Fitting a minibinder to the surface of SdhE

The surface in question is a patch of helices and loops where several arginines sit beside an exposed phenylalanine, with a proline and some acidic residues off to one side. It belongs to SdhE, a bacterial FAD assembly factor, and an 89-residue minibinder covers it mainly with its first and third helices. All structures and binding effects described here are computed predictions, not experimental measurements.

Target sequence: MTIFMEVVGKADELIENKRRRLIFRSAHRGIKEMDLIMGAFATAYVPDFTEEELAEYDALLCNNDPDLYNWITEKEPAPKEIAEMAVFVKLLAHRLV

Starting binder sequence: SALKRLINIIINGINHAQEIEFIIYEEKDPKYKKEYAEKLYKLLEKVEKILEKAYKAAKKEGEDKLIIVESLIKFAERLKKVAEKVINQ

Predicted structure:
């Protein structure tokens, strides 16, 4: 699917633009609890993410909120590919604090 | 399944819509801000048509699929309101 590549430069997005975009997306989920959880986490952690962590987090944020909520609250086990993400492990730890 | 395919298309459309939302948020020039908001609105009209199909299918398949589709409907509605507000300024 190429529709979003023309709007946002995927290959060479400036790292600071990516940080702002991911923080924005974390806080603009549209469900108050998700906005609070994801927004607080992103504000605290995204400024210090490596490029690899930014790519992982970007991919994580593409999941729908019902699935993310169930994984974050441990109502359902996250799929292996999500559970093994370093950024997801950090998100779980942050949620518990 | 047909519902799984519809949901994937919707998620891709919403992901694109959120990227446009961020561009609108960052855009300083009101003229370009409105142009991006019009693009966002048109994209969401297409997404909403697919969501109507997905909703009907989800009602047949079960509550967990319906919850996902309803979440996507609400997300699309929020984005459409963002676009409308900017267009009407």

Each trial mutates the incumbent, the best design so far, and is judged against it.

The first trial is Phe75Glu, in the binder's third helix, where the phenylalanine rests against the target's Arg29. Under this mutation, predicted affinity goes down sharply, and the binder can no longer be placed reliably. A glutamate might seem a natural partner for arginine, so the contacts don't explain the loss.

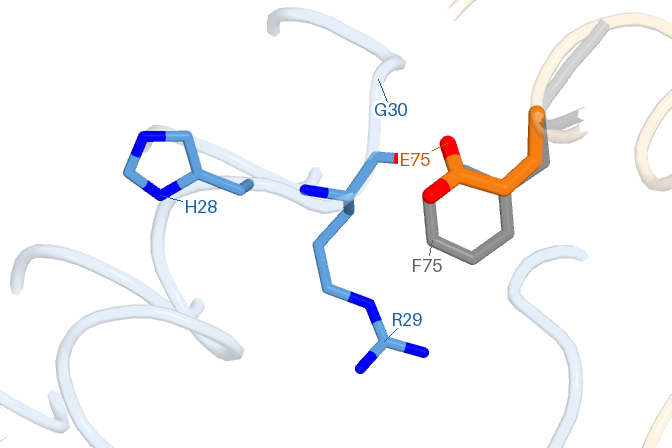
Phe75Glu overlaid on the incumbent's pose, with the old side chain in gray, the new one in orange, and target residues His28, Arg29 and Gly30 in blue. Dashes in these pictures mark polar contacts in a single prediction; the description keeps to bonds found in a majority of the models.

Asn15Val changes a first-helix asparagine that hydrogen-bonds to the target's Arg25 and lies against both it and Cys62. For this variant, we'd expect binding to be far weaker than the incumbent's. No convincing complex emerges, plausibly because valine's side chain cannot accept a hydrogen bond.

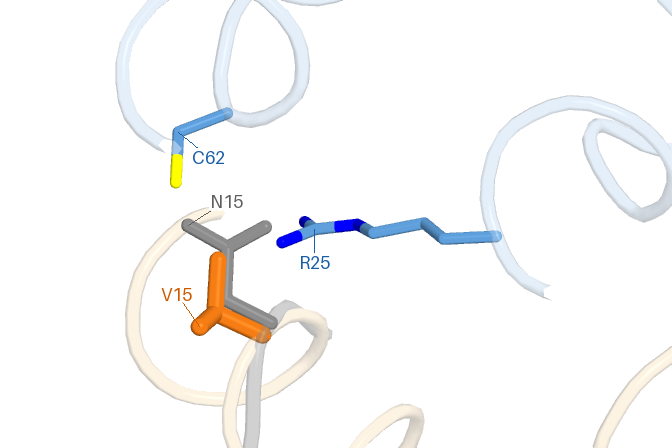
Asn15Val overlaid on the incumbent's pose, beside target residues Arg25 and Cys62.

Phe22Trp enlarges a first-helix ring nestled among the target's Arg20, Arg21 and Phe24. The predicted effect on binding is negative. Tryptophan touches the same residues, which suggests that the site accommodates its larger ring but fits it less well.

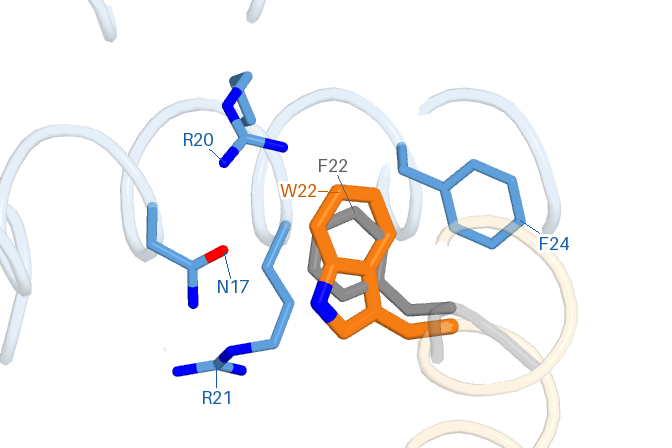
Phe22Trp among target residues Asn17, Arg20, Arg21 and Phe24.

Let's talk about His16Arg/Glu19Val. Both original first-helix residues graze the target's Phe4, and Glu19 also brushes its Arg21. The pair is predicted to hurt binding badly, leaving the binder's position uncertain. Adding a positive charge and removing a negative one probably suits this arginine-rich surface poorly, though neither mutation can be blamed alone.

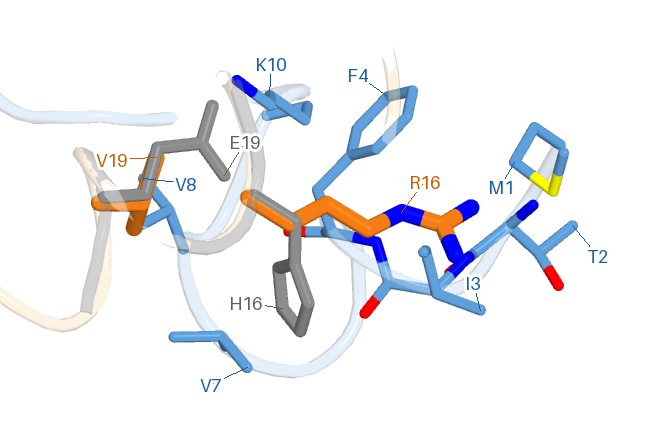
His16Arg/Glu19Val overlaid on the incumbent's pose, near target residues including Phe4, Val7, Val8 and Lys10.

Glu21Asn/Ser71Thr spans two helices: the binder's Glu21 leans on the target's Phe24, and its Ser71 on the target's Pro66. The sequence containing both mutations is modelled to bind much more loosely, with no dependable placement. The shorter asparagine may lose reach or the branched threonine may crowd the proline, but the trial cannot separate them.

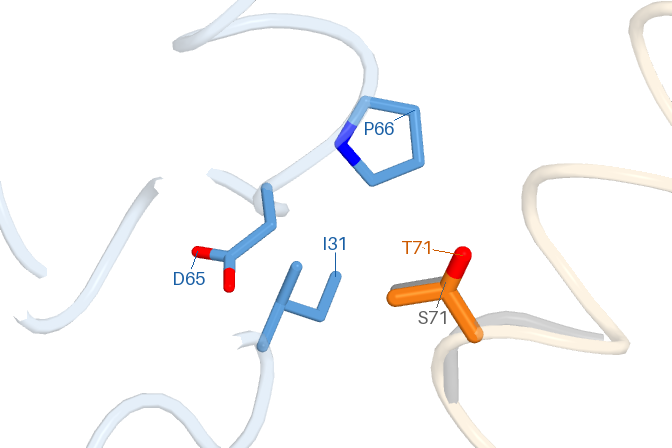
Ser71Thr overlaid on the incumbent's pose, with target residues Ile31, Asp65 and Pro66.

Tyr25Gly/Glu26Ser alters the end of the first helix, where Tyr25 meets the target's Phe24 and Glu26 forms a salt bridge with its Arg20. Under this pair, computed affinity falls steeply, and no clear binding arrangement remains. Glycine tends to loosen helices and serine cannot make a salt bridge, so either could contribute.

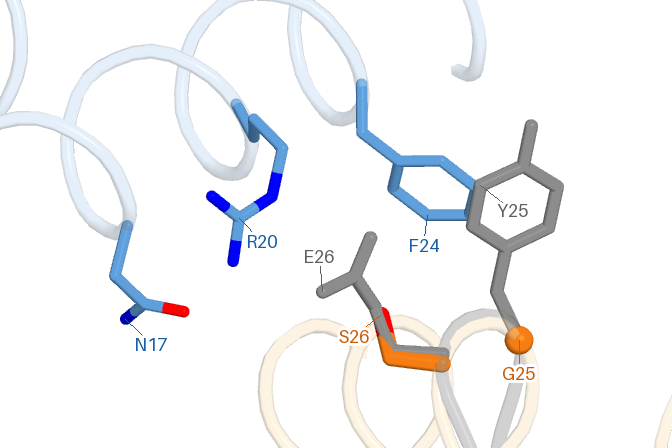
Tyr25Gly/Glu26Ser overlaid on the incumbent's pose, with target residues Asn17, Arg20 and Phe24.

Phe22Tyr adds a hydroxyl to the binder ring that sits against the target's Arg20, Arg21 and Phe24. We'd expect this variant to bind far more weakly than the incumbent. Its position on the target is unresolved. Perhaps the hydroxyl lands where it has neither room nor a hydrogen-bond partner.

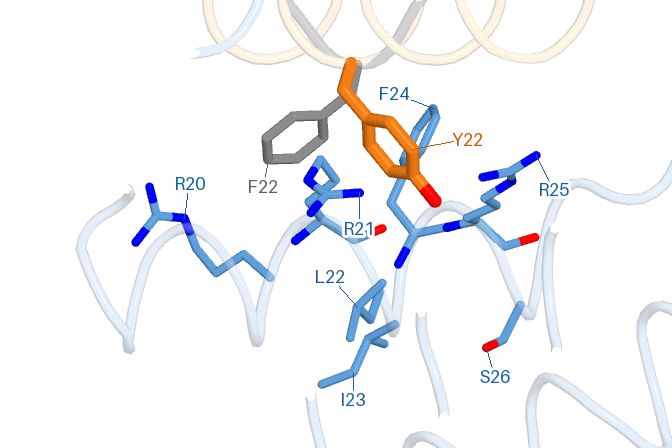
Phe22Tyr overlaid on the incumbent's pose, along the target stretch from Arg20 to Ser26.

Asn15Met puts a flexible, nonpolar side chain in place of the amide that hydrogen-bonds to the target's Arg25 and touches Cys62. The modelled effect on binding is strongly negative, and the complex is again poorly defined. Valine and methionine differ in shape yet fare alike, pointing to the missing polar group.

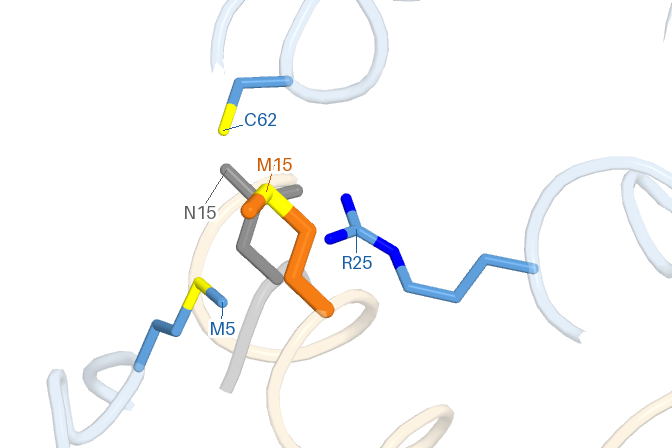
Asn15Met with target residues Met5, Arg25 and Cys62.

Consider Tyr25Ala, which trims the binder's ring beside the target's Phe24 down to a methyl group. It leaves predicted binding about unchanged, and the incumbent stays. Alanine still reaches Phe24, so the ring appears dispensable. The earlier loss with Tyr25Gly/Glu26Ser therefore probably involves more than the missing ring.

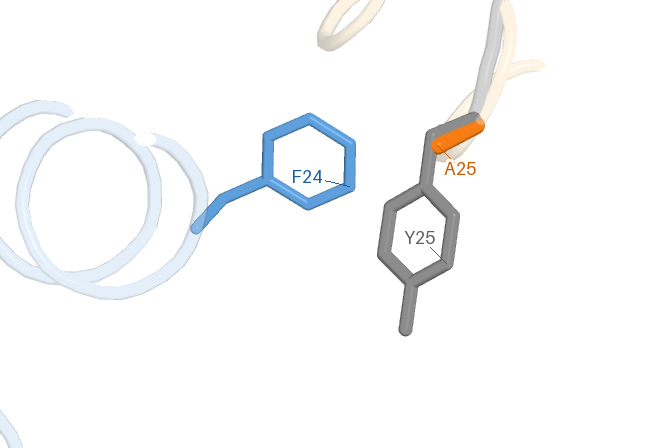
Tyr25Ala beside target residue Phe24.

Glu21Gln/Ser71Ala revisits the binder residues lying on the target's Phe24 and Pro66, respectively. This sequence is predicted to bind much more loosely, without a trustworthy docked position. Both changes are modest, removing a charge and a hydroxyl. Either group may matter, but the original packing contacts don't reveal which.

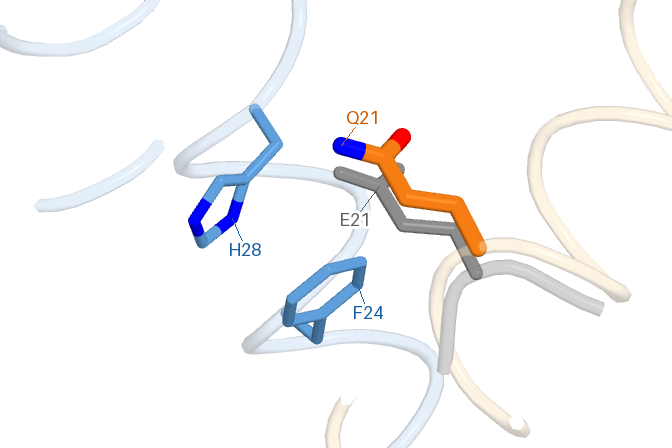
Glu21Gln with target residues Phe24 and His28.

Phe22Arg swaps the binder's ring amid the target's Arg20, Arg21 and Phe24 for a long, basic side chain. Under this mutation, expected affinity drops a long way, and the binder finds no definite seat. Repulsion from the target's arginines and the loss of ring packing are both likely causes.

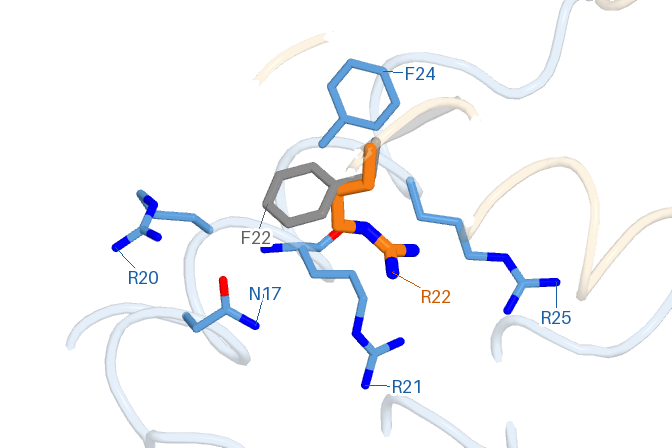
Phe22Arg overlaid on the incumbent's pose, with target residues including Arg20, Arg21, Phe24 and Arg25.

Tyr25Lys replaces the binder's tyrosine next to the target's Phe24. For this variant, we'd expect much weaker binding than the incumbent's, and no reliable complex is modelled. Since alanine is tolerated here, the trouble is probably what lysine brings: a positive charge near an already positive surface.

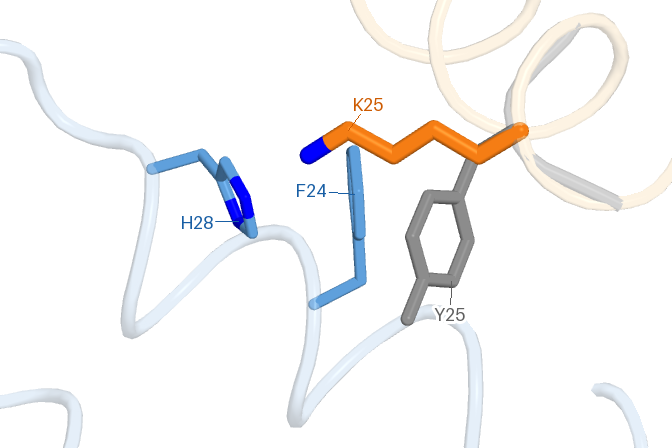
Tyr25Lys overlaid on the incumbent's pose, near target residues Phe24 and His28.

Ile20Pro changes a residue within the first helix that has no consistent contact with the target. Its computed effect on binding is severely negative, with the binder's placement left in doubt. Proline lacks the backbone hydrogen that a helix relies on, so it likely distorts the segment carrying much of the interface.

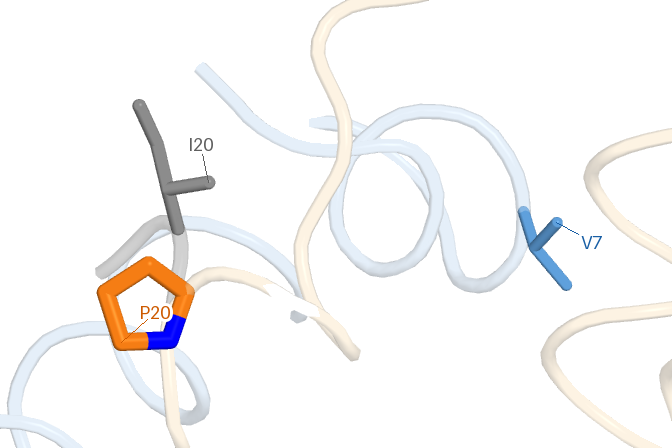
Ile20Pro with target residue Val7.

Let's talk about Glu19Asp, which shortens the binder's acid that skims the target's Phe4 and Arg21. It is predicted to help binding, and this variant becomes the incumbent. Asp19 forms salt bridges with the target's Lys10, Arg21 and Arg25, although the binder's Gln18 loses its hydrogen bond to the backbone of target His28, and its Arg78 stops packing against that histidine. The charge is unchanged, so the gain probably comes from holding it in a better place.

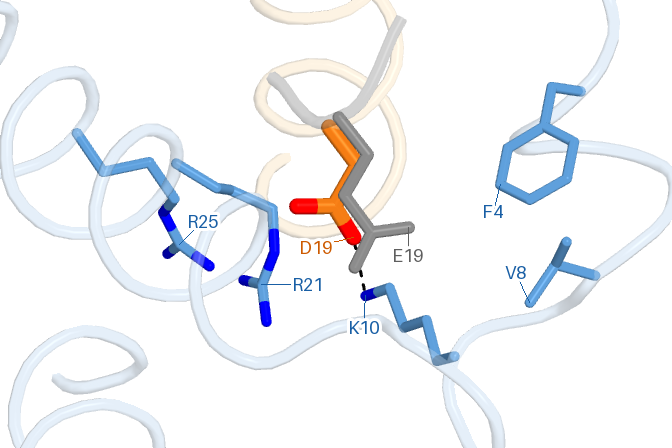
Glu19Asp with target residues Phe4, Val8, Lys10, Arg21 and Arg25.

Asp64Lys/Leu72Asn changes two third-helix residues, neither in regular contact with the target. The sequence containing them is modelled to bind far more tightly, and both are carried forward alongside Asp19. Lys64 makes salt bridges with the target's Asp67 and Glu76, while Asn72 just grazes its Asn64. The binder's Ile11 also settles against Asn64, and its Ile68 regains packing on Asn64 and Pro66. Reversing a charge near acidic residues is an appealing explanation, but neither mutation is tested alone.

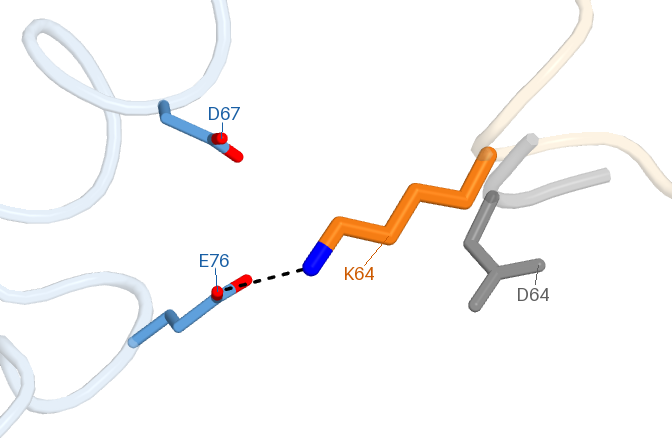
Asp64Lys with target residues Asp67 and Glu76.

His16Trp places a large ring at a first-helix position that has no lasting target contact in this incumbent. Under this mutation, predicted affinity holds roughly steady, and the change is not kept. The tryptophan does lie against the target's Val8, but that peripheral contact seems to add little.

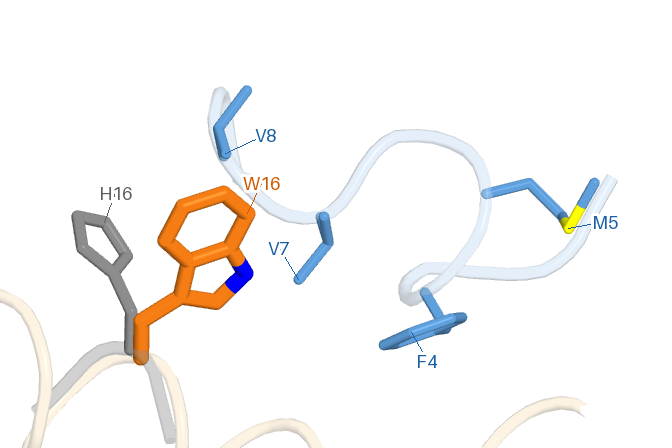
His16Trp with target residues Phe4, Met5, Val7 and Val8.

Phe75Ser removes the third-helix ring that now covers the target's loop residues Arg29 and Gly30. For this variant, we'd expect stronger binding than the incumbent's, and it takes over. Serine only brushes the target's Arg29 and Asp65, and the binder shifts position, so a smaller side chain may let it settle better. The earlier glutamate might have been repelled by Asp65, though that trial used a different incumbent.

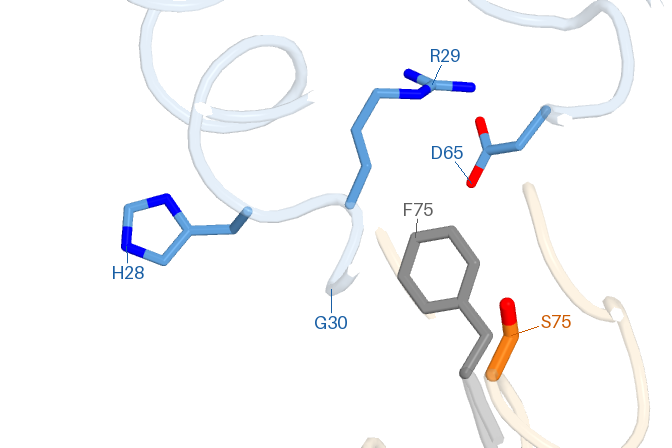
Phe75Ser with target residues His28, Arg29, Gly30 and Asp65.

Arg78Phe replaces a third-helix arginine that hydrogen-bonds to the backbone of the target's His28. The predicted effect on binding is negative, so arginine stays. Phenylalanine makes no persistent contact with the target, and the likely cost is a hydrogen bond lost with nothing in return.

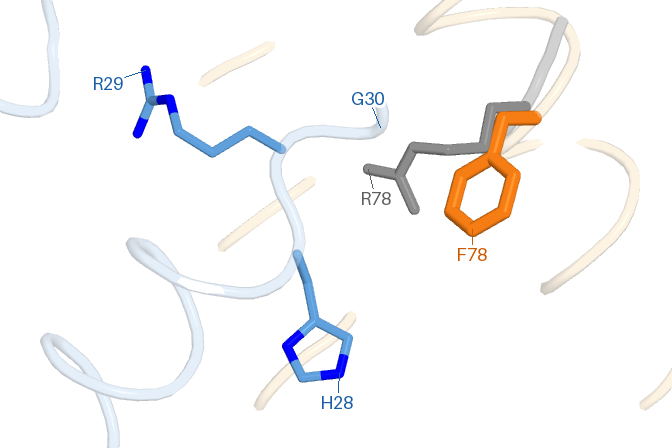
Arg78Phe with target residues His28, Arg29 and Gly30.

Now take Asn15Lys. The binder's asparagine currently hydrogen-bonds to the target's Arg25 and to the backbone of Cys62, against which it also rests. The mutation is predicted to hurt binding greatly and is dropped. Lysine still touches Cys62, but it loses those hydrogen bonds and puts a positive charge close to Arg25, which probably accounts for the damage. Elsewhere, the target's Asn64 gains a hydrogen bond with the binder's Asn72 and loses contact with its Ile11.

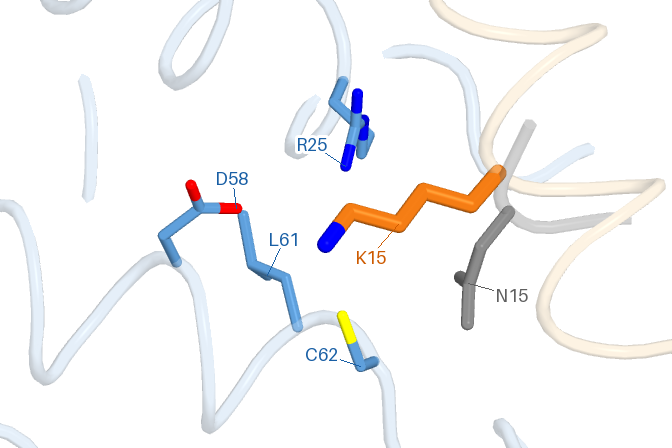
Asn15Lys with target residues Arg25, Asp58, Leu61 and Cys62.

The best design overall carries Glu19Asp/Asp64Lys/Leu72Asn/Phe75Ser. It is predicted to bind far better than the starting design, and its interface is modelled with confidence.

Final binder sequence: SALKRLINIIINGINHAQDIEFIIYEEKDPKYKKEYAEKLYKLLEKVEKILEKAYKAAKKEGEKKLIIVESNIKSAERLKKVAEKVINQ

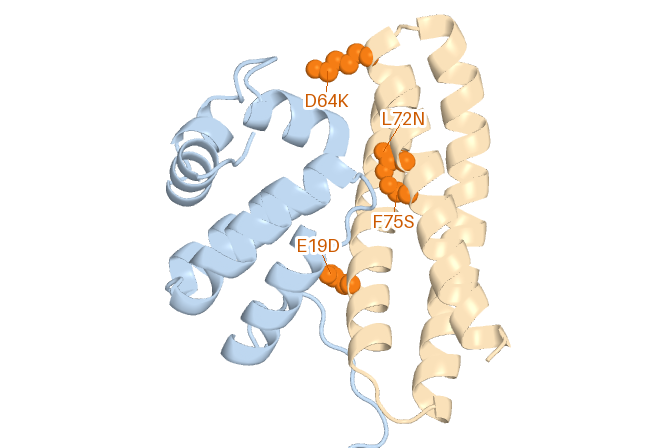
The whole final complex, with the target in pale blue, the binder in pale orange and the side chains that differ from the start as orange spheres.

Against SdhE, the predictions favor an unbroken first helix that meets the target's arginines with acids and amides. The binder's Asn15 and Gln18 hydrogen-bond to Arg25, its Asp19 pairs with Arg21 and Arg25, and its Glu26 pairs with Arg20. Around the target's Phe24 sit the binder's Glu21, Phe22 and Tyr25. Phenylalanine is preferred at position 22 over every alternative tried, while position 25 can make do with alanine.

On the third helix, the predictions favor Lys64 together with Asn72, the lysine facing the target's Glu76 in the final complex. They also favor a small serine at position 75 and an arginine at 78 to reach the backbone of the target's His28. The binder's Ile67, Ile68 and Ser71 cover the target's Pro66, and its Ile11 and Ile68 rest on Asn64. From the second helix, Tyr36 hydrogen-bonds to the backbone of the target's Met5.

The predictions argue against positive charge at binder positions 15, 22 and 25, nonpolar replacements for Asn15 or Arg78, and proline within the first helix. Glutamate at position 75 is also disfavored, at least in the starting design, as are the paired changes tried at 16 and 19, at 21 and 71, and at 25 and 26.